The target is an Actinomycetes protein of the polyketide cyclase / dehydrase and lipid transport family.

Target sequence: MPQVDVVDETFVVAPPGAVAAVFADPAAWRGFWPDLRPKVYADRGDEGMRWTVTGALTGTMEVWLEPVLDGTLLHYFLRADLPGSPSPRRLHREKTRRQLAAKALAFRLKTILEDGRAPGCAP

Starting nanobody, numbered sequentially along the chain: EVQLVESGGGLVQAGESLRLSCAASGSISNIGSSGWYRQPPGKQREGVAAILINGKALYAESVKGRFAISKANAKNTVYLQMNSLRPEDTAVYYCKVFANYEFYWGQGTQVTVSS

This is the structural model for those sequences.
């Protein structure tokens, strides 16, 4: 069982292809995960992306894109371990930090894809 | 494996109500979002409603105000309350559940609304 096991769901008013394009750009990964080194092990196109990760954590990270109604439901997973033998306090802080980072990612994604789309405007 | 069983469909008159249930069984370690889809006769399957892991509900415009999605996590069951039914709501209704890092579909339940 991974020490850090984060699951998050975010709904974005954008088609799956537009969401997938953001995650397909390696330049975006440094902004989302500045202390991780993601390496793609499965590119699923409009269905999502799966990475191995190294750096501050070692493990796997995935986004799964589900078309839902007028947008995309983003399922985010991070399953990774801290190096060495971290204390229970360090593990708790890291999990909390990664849960908050998942929410920040969701906010940034909405800003990228929903920016300039006021109510009543075309996507 | 996770298995989904829909129930509650049937034949009703326009204006009546039905409540669909989708019970998930099997090895369930991580329940995410759930939803309902429908396939009207001769048409493509379309989304009806979704309920996210945090309880937020989303609806297709055509059913807003008439349908209500809910869940009972302790029972691994998702419900669709369908009020003020119309003939155009006639379709096979499917539940879809994200669990154990996979998507699962039910086999469908027929809803027929006569005028």
């Amino acid at each position: 069982m991974p020490q850090v096991d984060v699951v998050d769901e975010t709904f974005v008013v954008a088609p799956p292809g537009a969401v997938a394009a953001v995650f397909a750009d390696p330049a975006a990964w440094r902004g989302f995960w500045p202390d991780l080194r993601p390496k793609v092990y499965a590119d699923r196109g409009d269905e999502g992306m799966r990475w191995t990760v190294t750096g501050a954590l070692t493990g796997t990270m995935e986004v799964w894109l589900e078309p839902v109604l007028d947008g995309t439901l983003l399922h985010y997973f991070l399953r990774a371990d801290l190096p060495g033998s971290p204390s229970p306090r360090r593990l708790h802080r890291e999990k909390t930090r990664r849960q908050l980072a998942a929410k920040a990612l969701a906010f940034r994604l909405k800003t990228i894809l929903e920016d300039g789309r006021a109510p009543g405007c075309a996507p | 494996e996770v298995q989904l069983v829909e129930s509650g469909g049937g034949l009703v008159q326009a204006g009546e109500s039905l409540r669909l249930s989708c019970a998930a069984s099997g090895s369930i370690s991580n329940i995410g979002s759930s939803g309902w889809y429908r396939q009207p006769p001769g048409k493509q399957r379309e989304g009806v409603a979704a309920i996210l892991i945090n309880g937020k509900a989303l609806y297709a415009e055509s059913v807003k105000g008439r349908f209500a999605i809910s869940k009972a996590n302790a029972k691994n069951t998702v419900y669709l309350q369908m009020n003020s039914l119309r003939p155009e709501d006639t379709a096979v209704y499917y539940c879809k559940v994200f669990a154990n890092y996979e998507f699962y579909w039910g086999q469908g339940t027929q809803v027929t609304v006569s005028s």

All structures and binding outcomes here are computed, not measured.

## Variant 1

Gly32→Ala/Ser33→Arg alters the binder's CDR1, where Gly32 grazes target Glu9 and Ser33 forms a backbone hydrogen bond to it. The variant is predicted to be far less able to bind. No reliable complex emerges, possibly because the larger side chains crowd this close backbone approach.

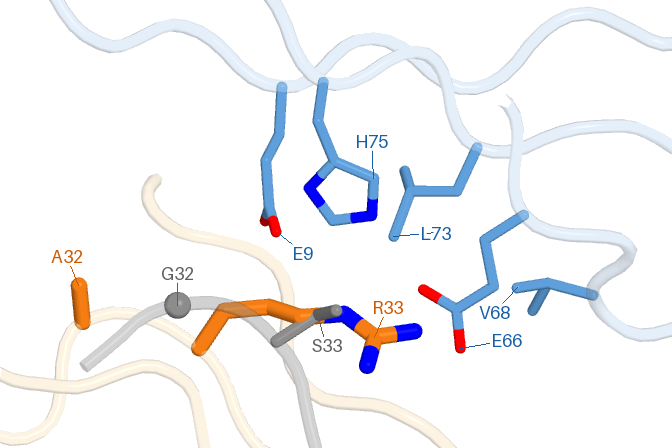
Gly32→Ala/Ser33→Arg near target Glu9, Leu73 and His75, with old side chains gray, new ones orange and target residues blue. In every panel, a dashed line is a polar contact in that particular model; the text follows the consensus of the predictions, so the two can differ.

## Variant 2

Ser33→Ala/Phe98→Leu changes the serine bonded to target Glu9 and a CDR3 ring lying against target Trp64, His75 and Phe77. With this pair, the binder is expected to bind more tightly, and it becomes the baseline. Ala33 keeps the backbone bond, and Leu98 retains His75 and Phe77. Binder Tyr101 shifts its hydrogen bond from target Arg79 to Asp5 and gains contact with Val7. This CDR3 adjustment may underlie the gain, although neither substitution is isolated.

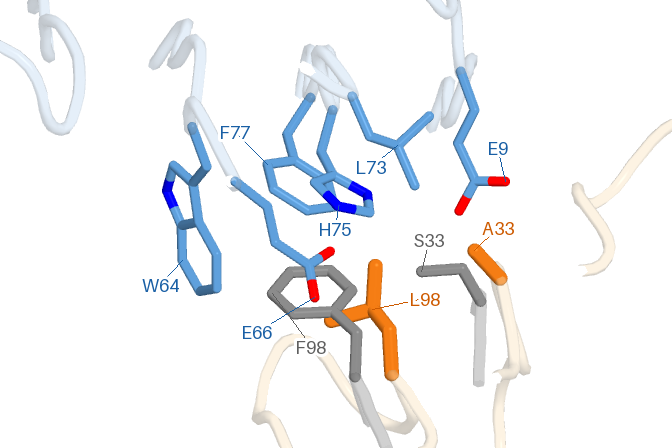
Ser33→Ala/Phe98→Leu near target Glu9, Trp64, His75 and Phe77.

## Variant 3

Ala33→Asn/Lys56→Trp/Tyr101→Trp replaces the alanine bonded to target Glu9, a lysine near the like-charged target Lys110, and the tyrosine contacting target Asp5, Val7, Phe77 and Arg79. Relative to the baseline, this is a much weaker predicted binder. Its placement is uncertain, and added bulk may outweigh any relief of charge repulsion.

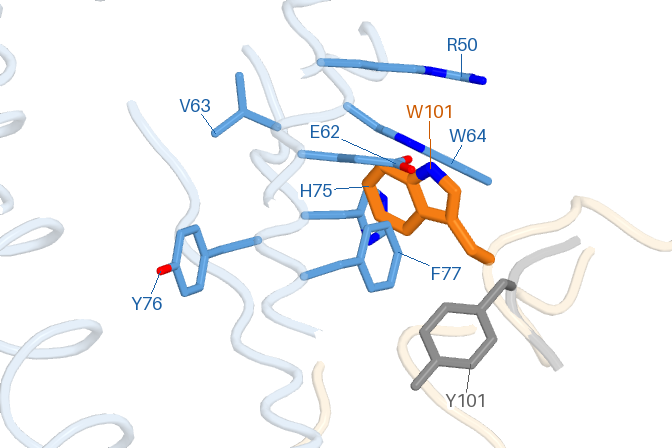
Tyr101→Trp, overlaid on the earlier pose, near target Glu62, Trp64 and Phe77.

## Variant 4

Ala33→Val/Leu52→Gly affects the backbone partner of target Glu9 and the CDR2 leucine resting on target Leu73. The variant probably binds far less strongly, according to the prediction. No clear binding mode remains. Glycine removes a hydrophobic side chain, and branched valine may fit poorly.

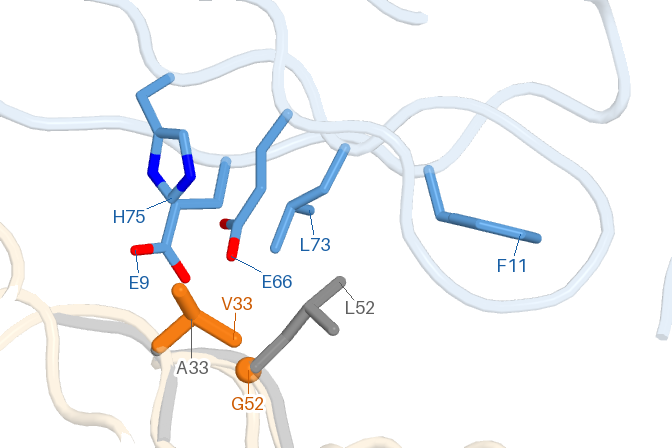
Ala33→Val/Leu52→Gly, overlaid on the earlier pose, near target Glu9 and Leu73.

## Variant 5

Gly32→Val/Tyr101→Arg/Phe103→Asp changes the glycine beside target Glu9, the tyrosine on target Val7, Phe77 and Arg79, and the ring covering target Trp64, Glu66 and His75. Predicted binding is sharply down. Without a dependable structure the cause is unresolved, though aspartate would plausibly repel Glu66.

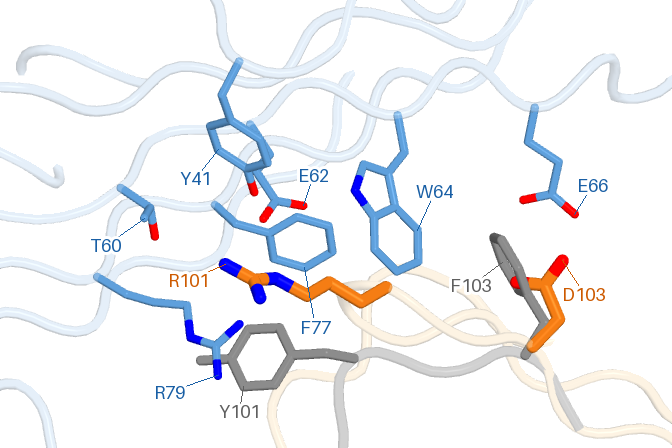
Tyr101→Arg/Phe103→Asp, overlaid on the earlier pose, near target Glu62, Trp64 and Glu66.

## Variant 6

Lys96→Tyr/Leu98→Val/Tyr101→Val replaces the lysine salt-bridged to target Glu66 and two residues that together cover target Val7, His75, Phe77 and Arg79. With these included, the binder is expected to fall far short of the baseline. It finds no convincing position, perhaps because the charge pair is gone and the valines lack reach.

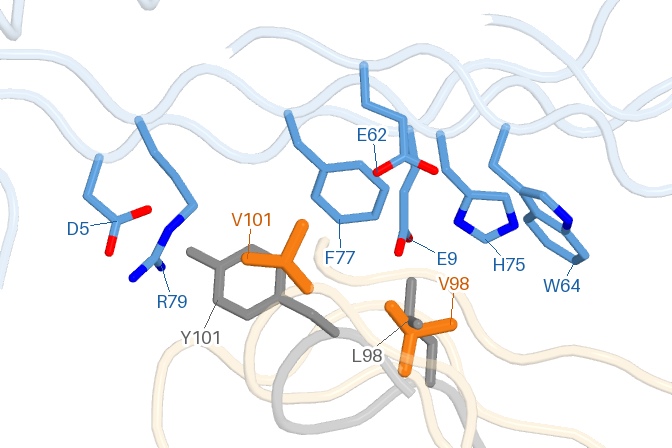
Leu98→Val/Tyr101→Val near target His75, Phe77 and Arg79.

## Variant 7

Gly32→Arg/Tyr101→Ser alters a marginal contact with target Glu9 and the ring spanning target Val7, Phe77 and Arg79. The pair is predicted to leave the binder much less able to bind. The complex is poorly defined. Serine likely covers too little surface, and arginine may crowd CDR1.

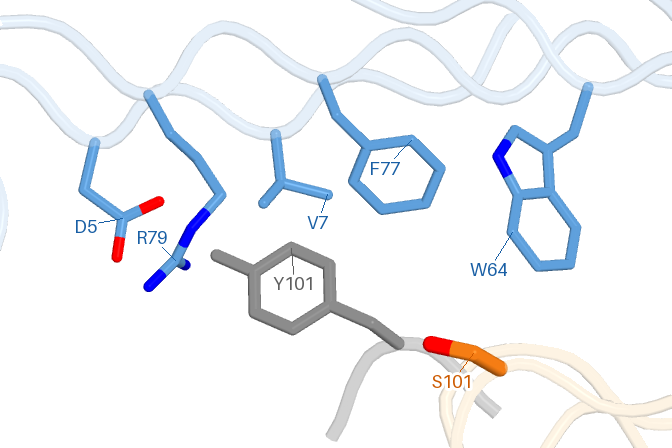
Tyr101→Ser near target Asp5, Val7, Phe77 and Arg79.

## Variant 8

Ala33→Ser/Ile53→Arg changes both residues that form backbone hydrogen bonds with target Glu9, against which Ile53 also rests. With this pair, the binder is expected to bind far less tightly. Both bonds persist, and Arg53 lies against target Val7 instead of Glu9. These contacts do not explain so large a loss.

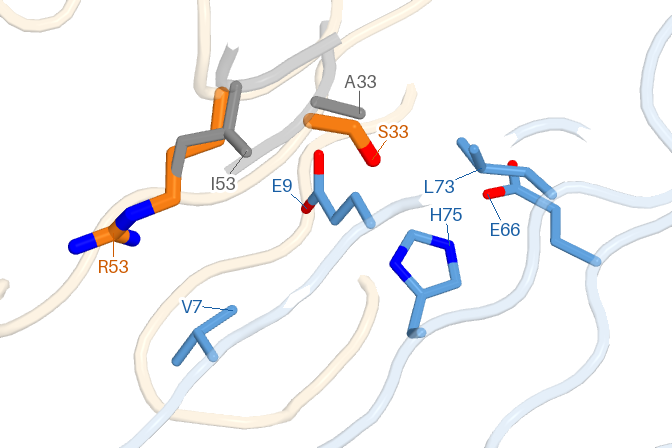
Ala33→Ser/Ile53→Arg near target Val7 and Glu9.

## Variant 9

Ile53→Phe/Leu58→Tyr replaces CDR2 residues touching target Glu9 and Phe11, respectively. Compared with the baseline, this is modelled as a far weaker binder. No trustworthy arrangement is found, so the effects of the two rings cannot be separated.

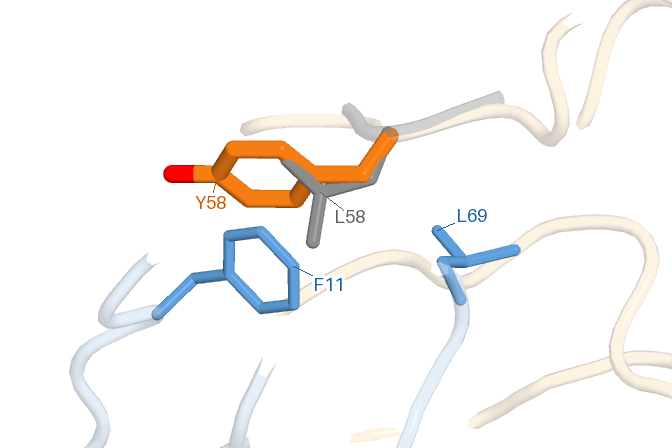
Leu58→Tyr near target Phe11 and Leu69.

## Variant 10

Leu52→Tyr/Tyr101→Trp enlarges the leucine on target Leu73 and the tyrosine hydrogen-bonded to target Asp5. The prediction is that this variant binds much less strongly. Its docking is uncertain, and one or both rings may exceed the available space.

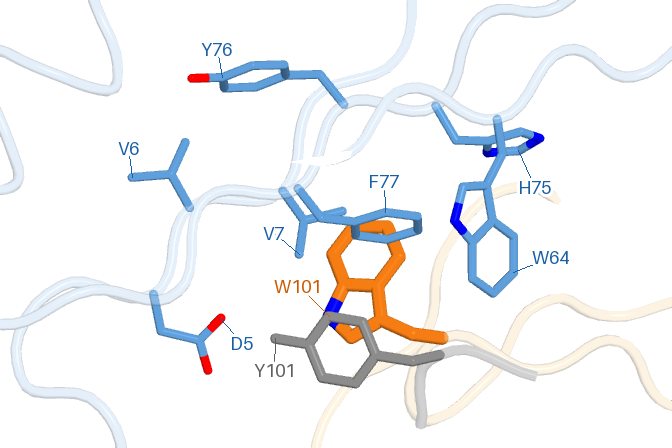
Tyr101→Trp, overlaid on the earlier pose, near target Asp5, Val7 and Phe77.

## Variant 11

Leu98→Tyr/Phe103→His changes two residues that meet target His75 and between them touch Trp64, Glu66 and Phe77. Computed binding drops steeply. No credible complex forms, which may reflect a poor match between more polar rings and this largely aromatic patch.

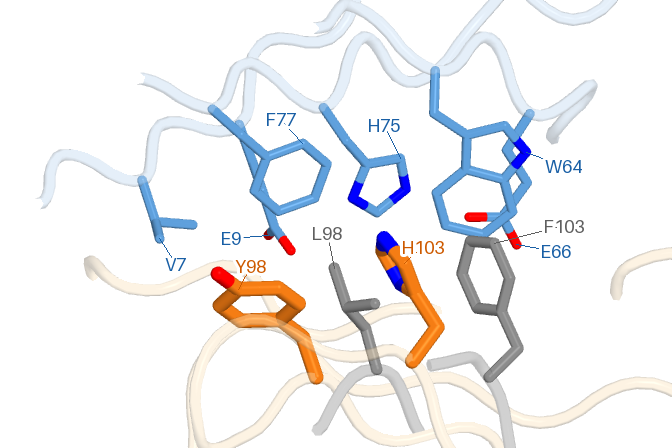
Leu98→Tyr/Phe103→His near target Trp64, His75 and Phe77.

## Variant 12

Ala33→Ser/Tyr101→Arg changes the backbone partner of target Glu9 and the tyrosine contacting target Asp5, Val7, Phe77 and Arg79. With both included, the binder is predicted to outbind the baseline, and both are carried forward. Ser33 adds a hydrogen bond to Glu9. Arg101 forms a salt bridge with target Glu62 and lies along Trp64, Phe77 and Arg79. The new polar interactions plausibly outweigh the nearby positive charge of Arg79 and the loss of binder Leu98's contact with Phe77.

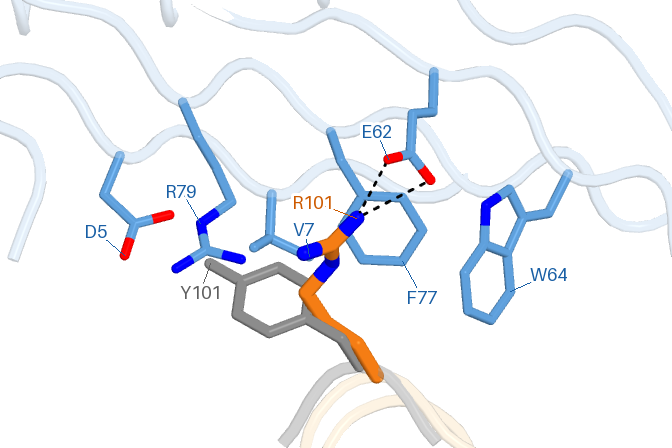
Tyr101→Arg near target Glu62, Trp64, Phe77 and Arg79.

## Variant 13

Ser33→His/Leu52→Tyr/Leu98→Phe puts rings in place of residues contacting target Glu9, Leu73 and His75, respectively. The variant is predicted to be far less able to bind. It has no well-defined orientation, consistent with crowding at binder position 33 or 52.

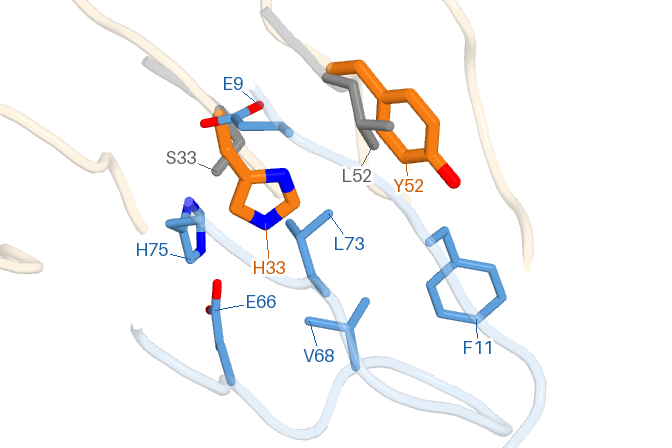
Ser33→His/Leu52→Tyr, overlaid on the earlier pose, near target Glu9, Phe11 and Leu73.

## Variant 14

Leu98→Phe/Phe103→Leu swaps the leucine on target His75 with the phenylalanine on target Trp64, Glu66 and His75. With this swap, the binder is expected to bind less tightly. Phe98 adds contact with Trp64 and Phe77, while Leu103 loses His75. A ring therefore seems more useful at binder position 103 than at 98.

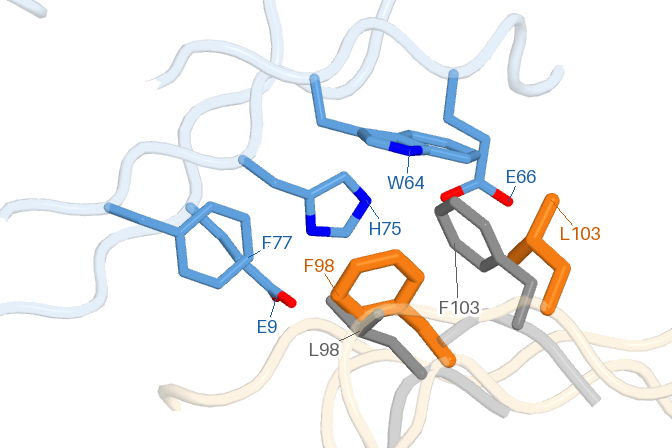
Leu98→Phe/Phe103→Leu near target Trp64, Glu66, His75 and Phe77.

## Variant 15

Leu58→Phe/Tyr59→Gln/Phe103→Leu alters the leucine on target Phe11, a tyrosine brushing target Leu69, and the ring over target Trp64, Glu66 and His75. Against the baseline, this is a much weaker predicted binder. Phe58 and Gln59 preserve the earlier contacts, but Leu103 retains only Trp64. Binder Tyr37 gains a hydrogen bond to Glu66, while binder Arg101 loses its salt bridge. A loosened CDR3 may be responsible.

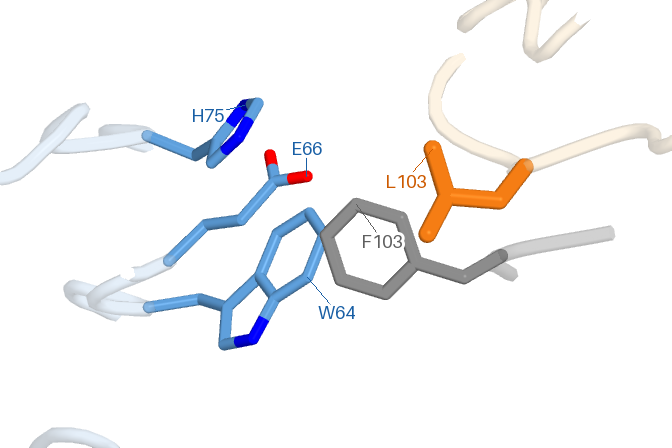
Phe103→Leu near target Trp64, Glu66 and His75.

## Variant 16

Leu58→Arg/Leu98→Tyr/Glu102→Gly replaces the leucines on target Phe11 and His75 and a glutamate skimming target Trp64. As modelled, the variant probably binds far less strongly. No reliable placement results. Polar replacements may spoil the packing, and glycine may make CDR3 too flexible.

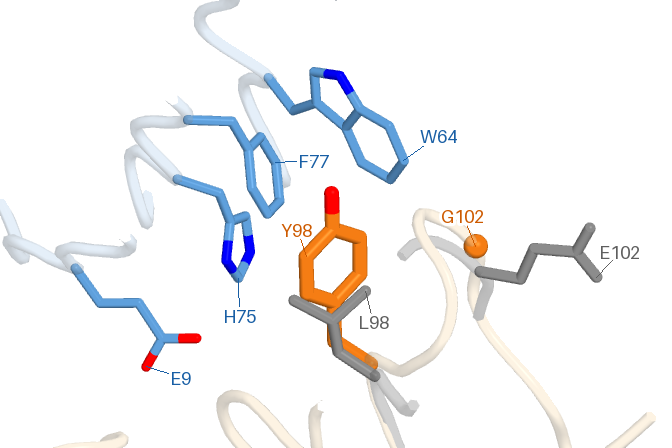
Leu98→Tyr/Glu102→Gly, overlaid on the earlier pose, near target Trp64, His75 and Phe77.

## Variant 17

Ile53→Leu/Phe103→Leu changes the isoleucine on target Glu9 and the ring on target Trp64, Glu66 and His75. Predicted binding is down by a large margin. Leu53 reproduces the isoleucine's contacts, whereas Leu103 keeps only Trp64, which binder Leu98 now also touches. The missing ring is again a likely contributor.

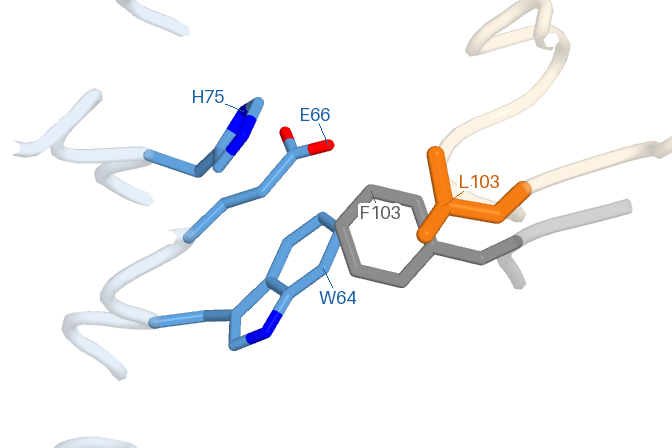
Phe103→Leu beside target Trp64, Glu66 and His75.

## Variant 18

Asn30→Asp/Ile53→Arg/Leu58→Tyr changes an asparagine with no persistent target contact and the residues on target Glu9 and Phe11. With all three included, the binder is expected to outbind the baseline, which it replaces. Arg53 keeps the backbone bond to Glu9 and rests on target Val7, Tyr58 lies against Phe11, and Asp30 remains unengaged. Aromatic packing may help. However, Arg53 and Tyr58 each appear in a much poorer variant (8 and 9), so their value seems to depend on the surrounding sequence.

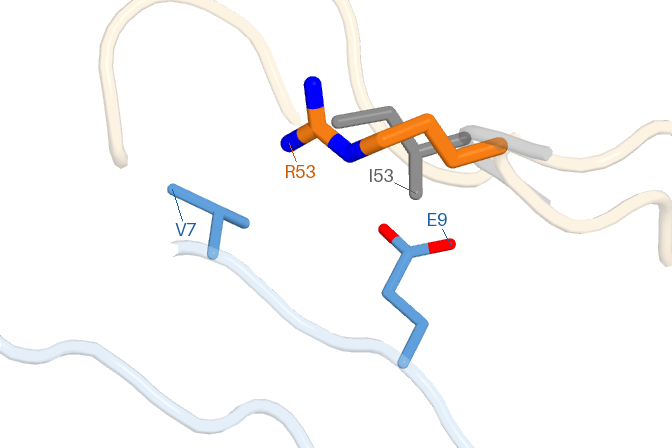
Ile53→Arg near target Val7 and Glu9.

## Variant 19

Ser33→Ala/Leu52→Asn alters the serine bonded to target Glu9 and the leucine now touching both Glu9 and Leu73. The pair is predicted to leave the binder far less able to bind. No dependable complex is obtained. Because alanine is tolerated in variant 2, loss of the hydrophobic leucine is the likelier cause.

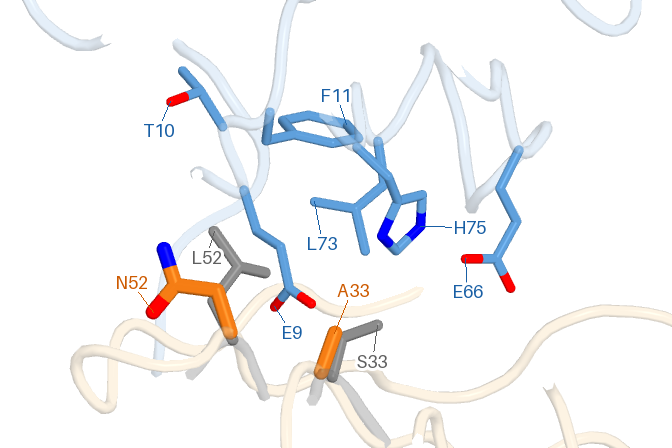
Ser33→Ala/Leu52→Asn near target Glu9, Phe11 and Leu73.

## Final design

Variant 18 is the best overall, with a confidently modelled interface and far better predicted binding than the starting nanobody. Its net substitutions are Asn30→Asp/Ile53→Arg/Leu58→Tyr/Phe98→Leu/Tyr101→Arg.

Final sequence: EVQLVESGGGLVQAGESLRLSCAASGSISDIGSSGWYRQPPGKQREGVAAILRNGKAYYAESVKGRFAISKANAKNTVYLQMNSLRPEDTAVYYCKVLANREFYWGQGTQVTVSS

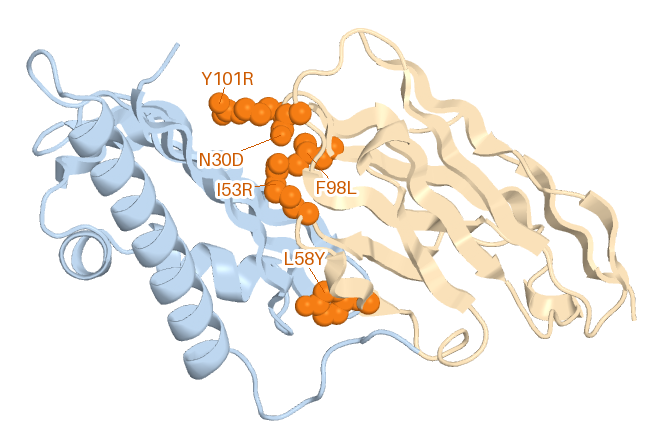
The final complex, with the target pale blue, the binder pale orange and side chains that differ from the start as orange spheres.

The predictions favor a binder that holds target Glu9 through backbone hydrogen bonds from positions 33 and 53, with a small serine or alanine at 33. Nearby, binder Leu52 supplies hydrophobic contact with target Leu73, and in the final combination Arg53 and Tyr58 cover target Val7 and Phe11. In CDR3, they favor positive side chains at 96 and 101, paired with target Glu66 and Glu62, along with leucine at 98 against target His75 and phenylalanine at 103 across target Trp64, Glu66 and His75.

The predictions disfavor variants that enlarge binder position 32, exceed serine's size at 33, replace Leu52 or Phe103, or place tyrosine at 98 or tryptophan at 101. Each of these preferences is inferred from substitutions made in combination.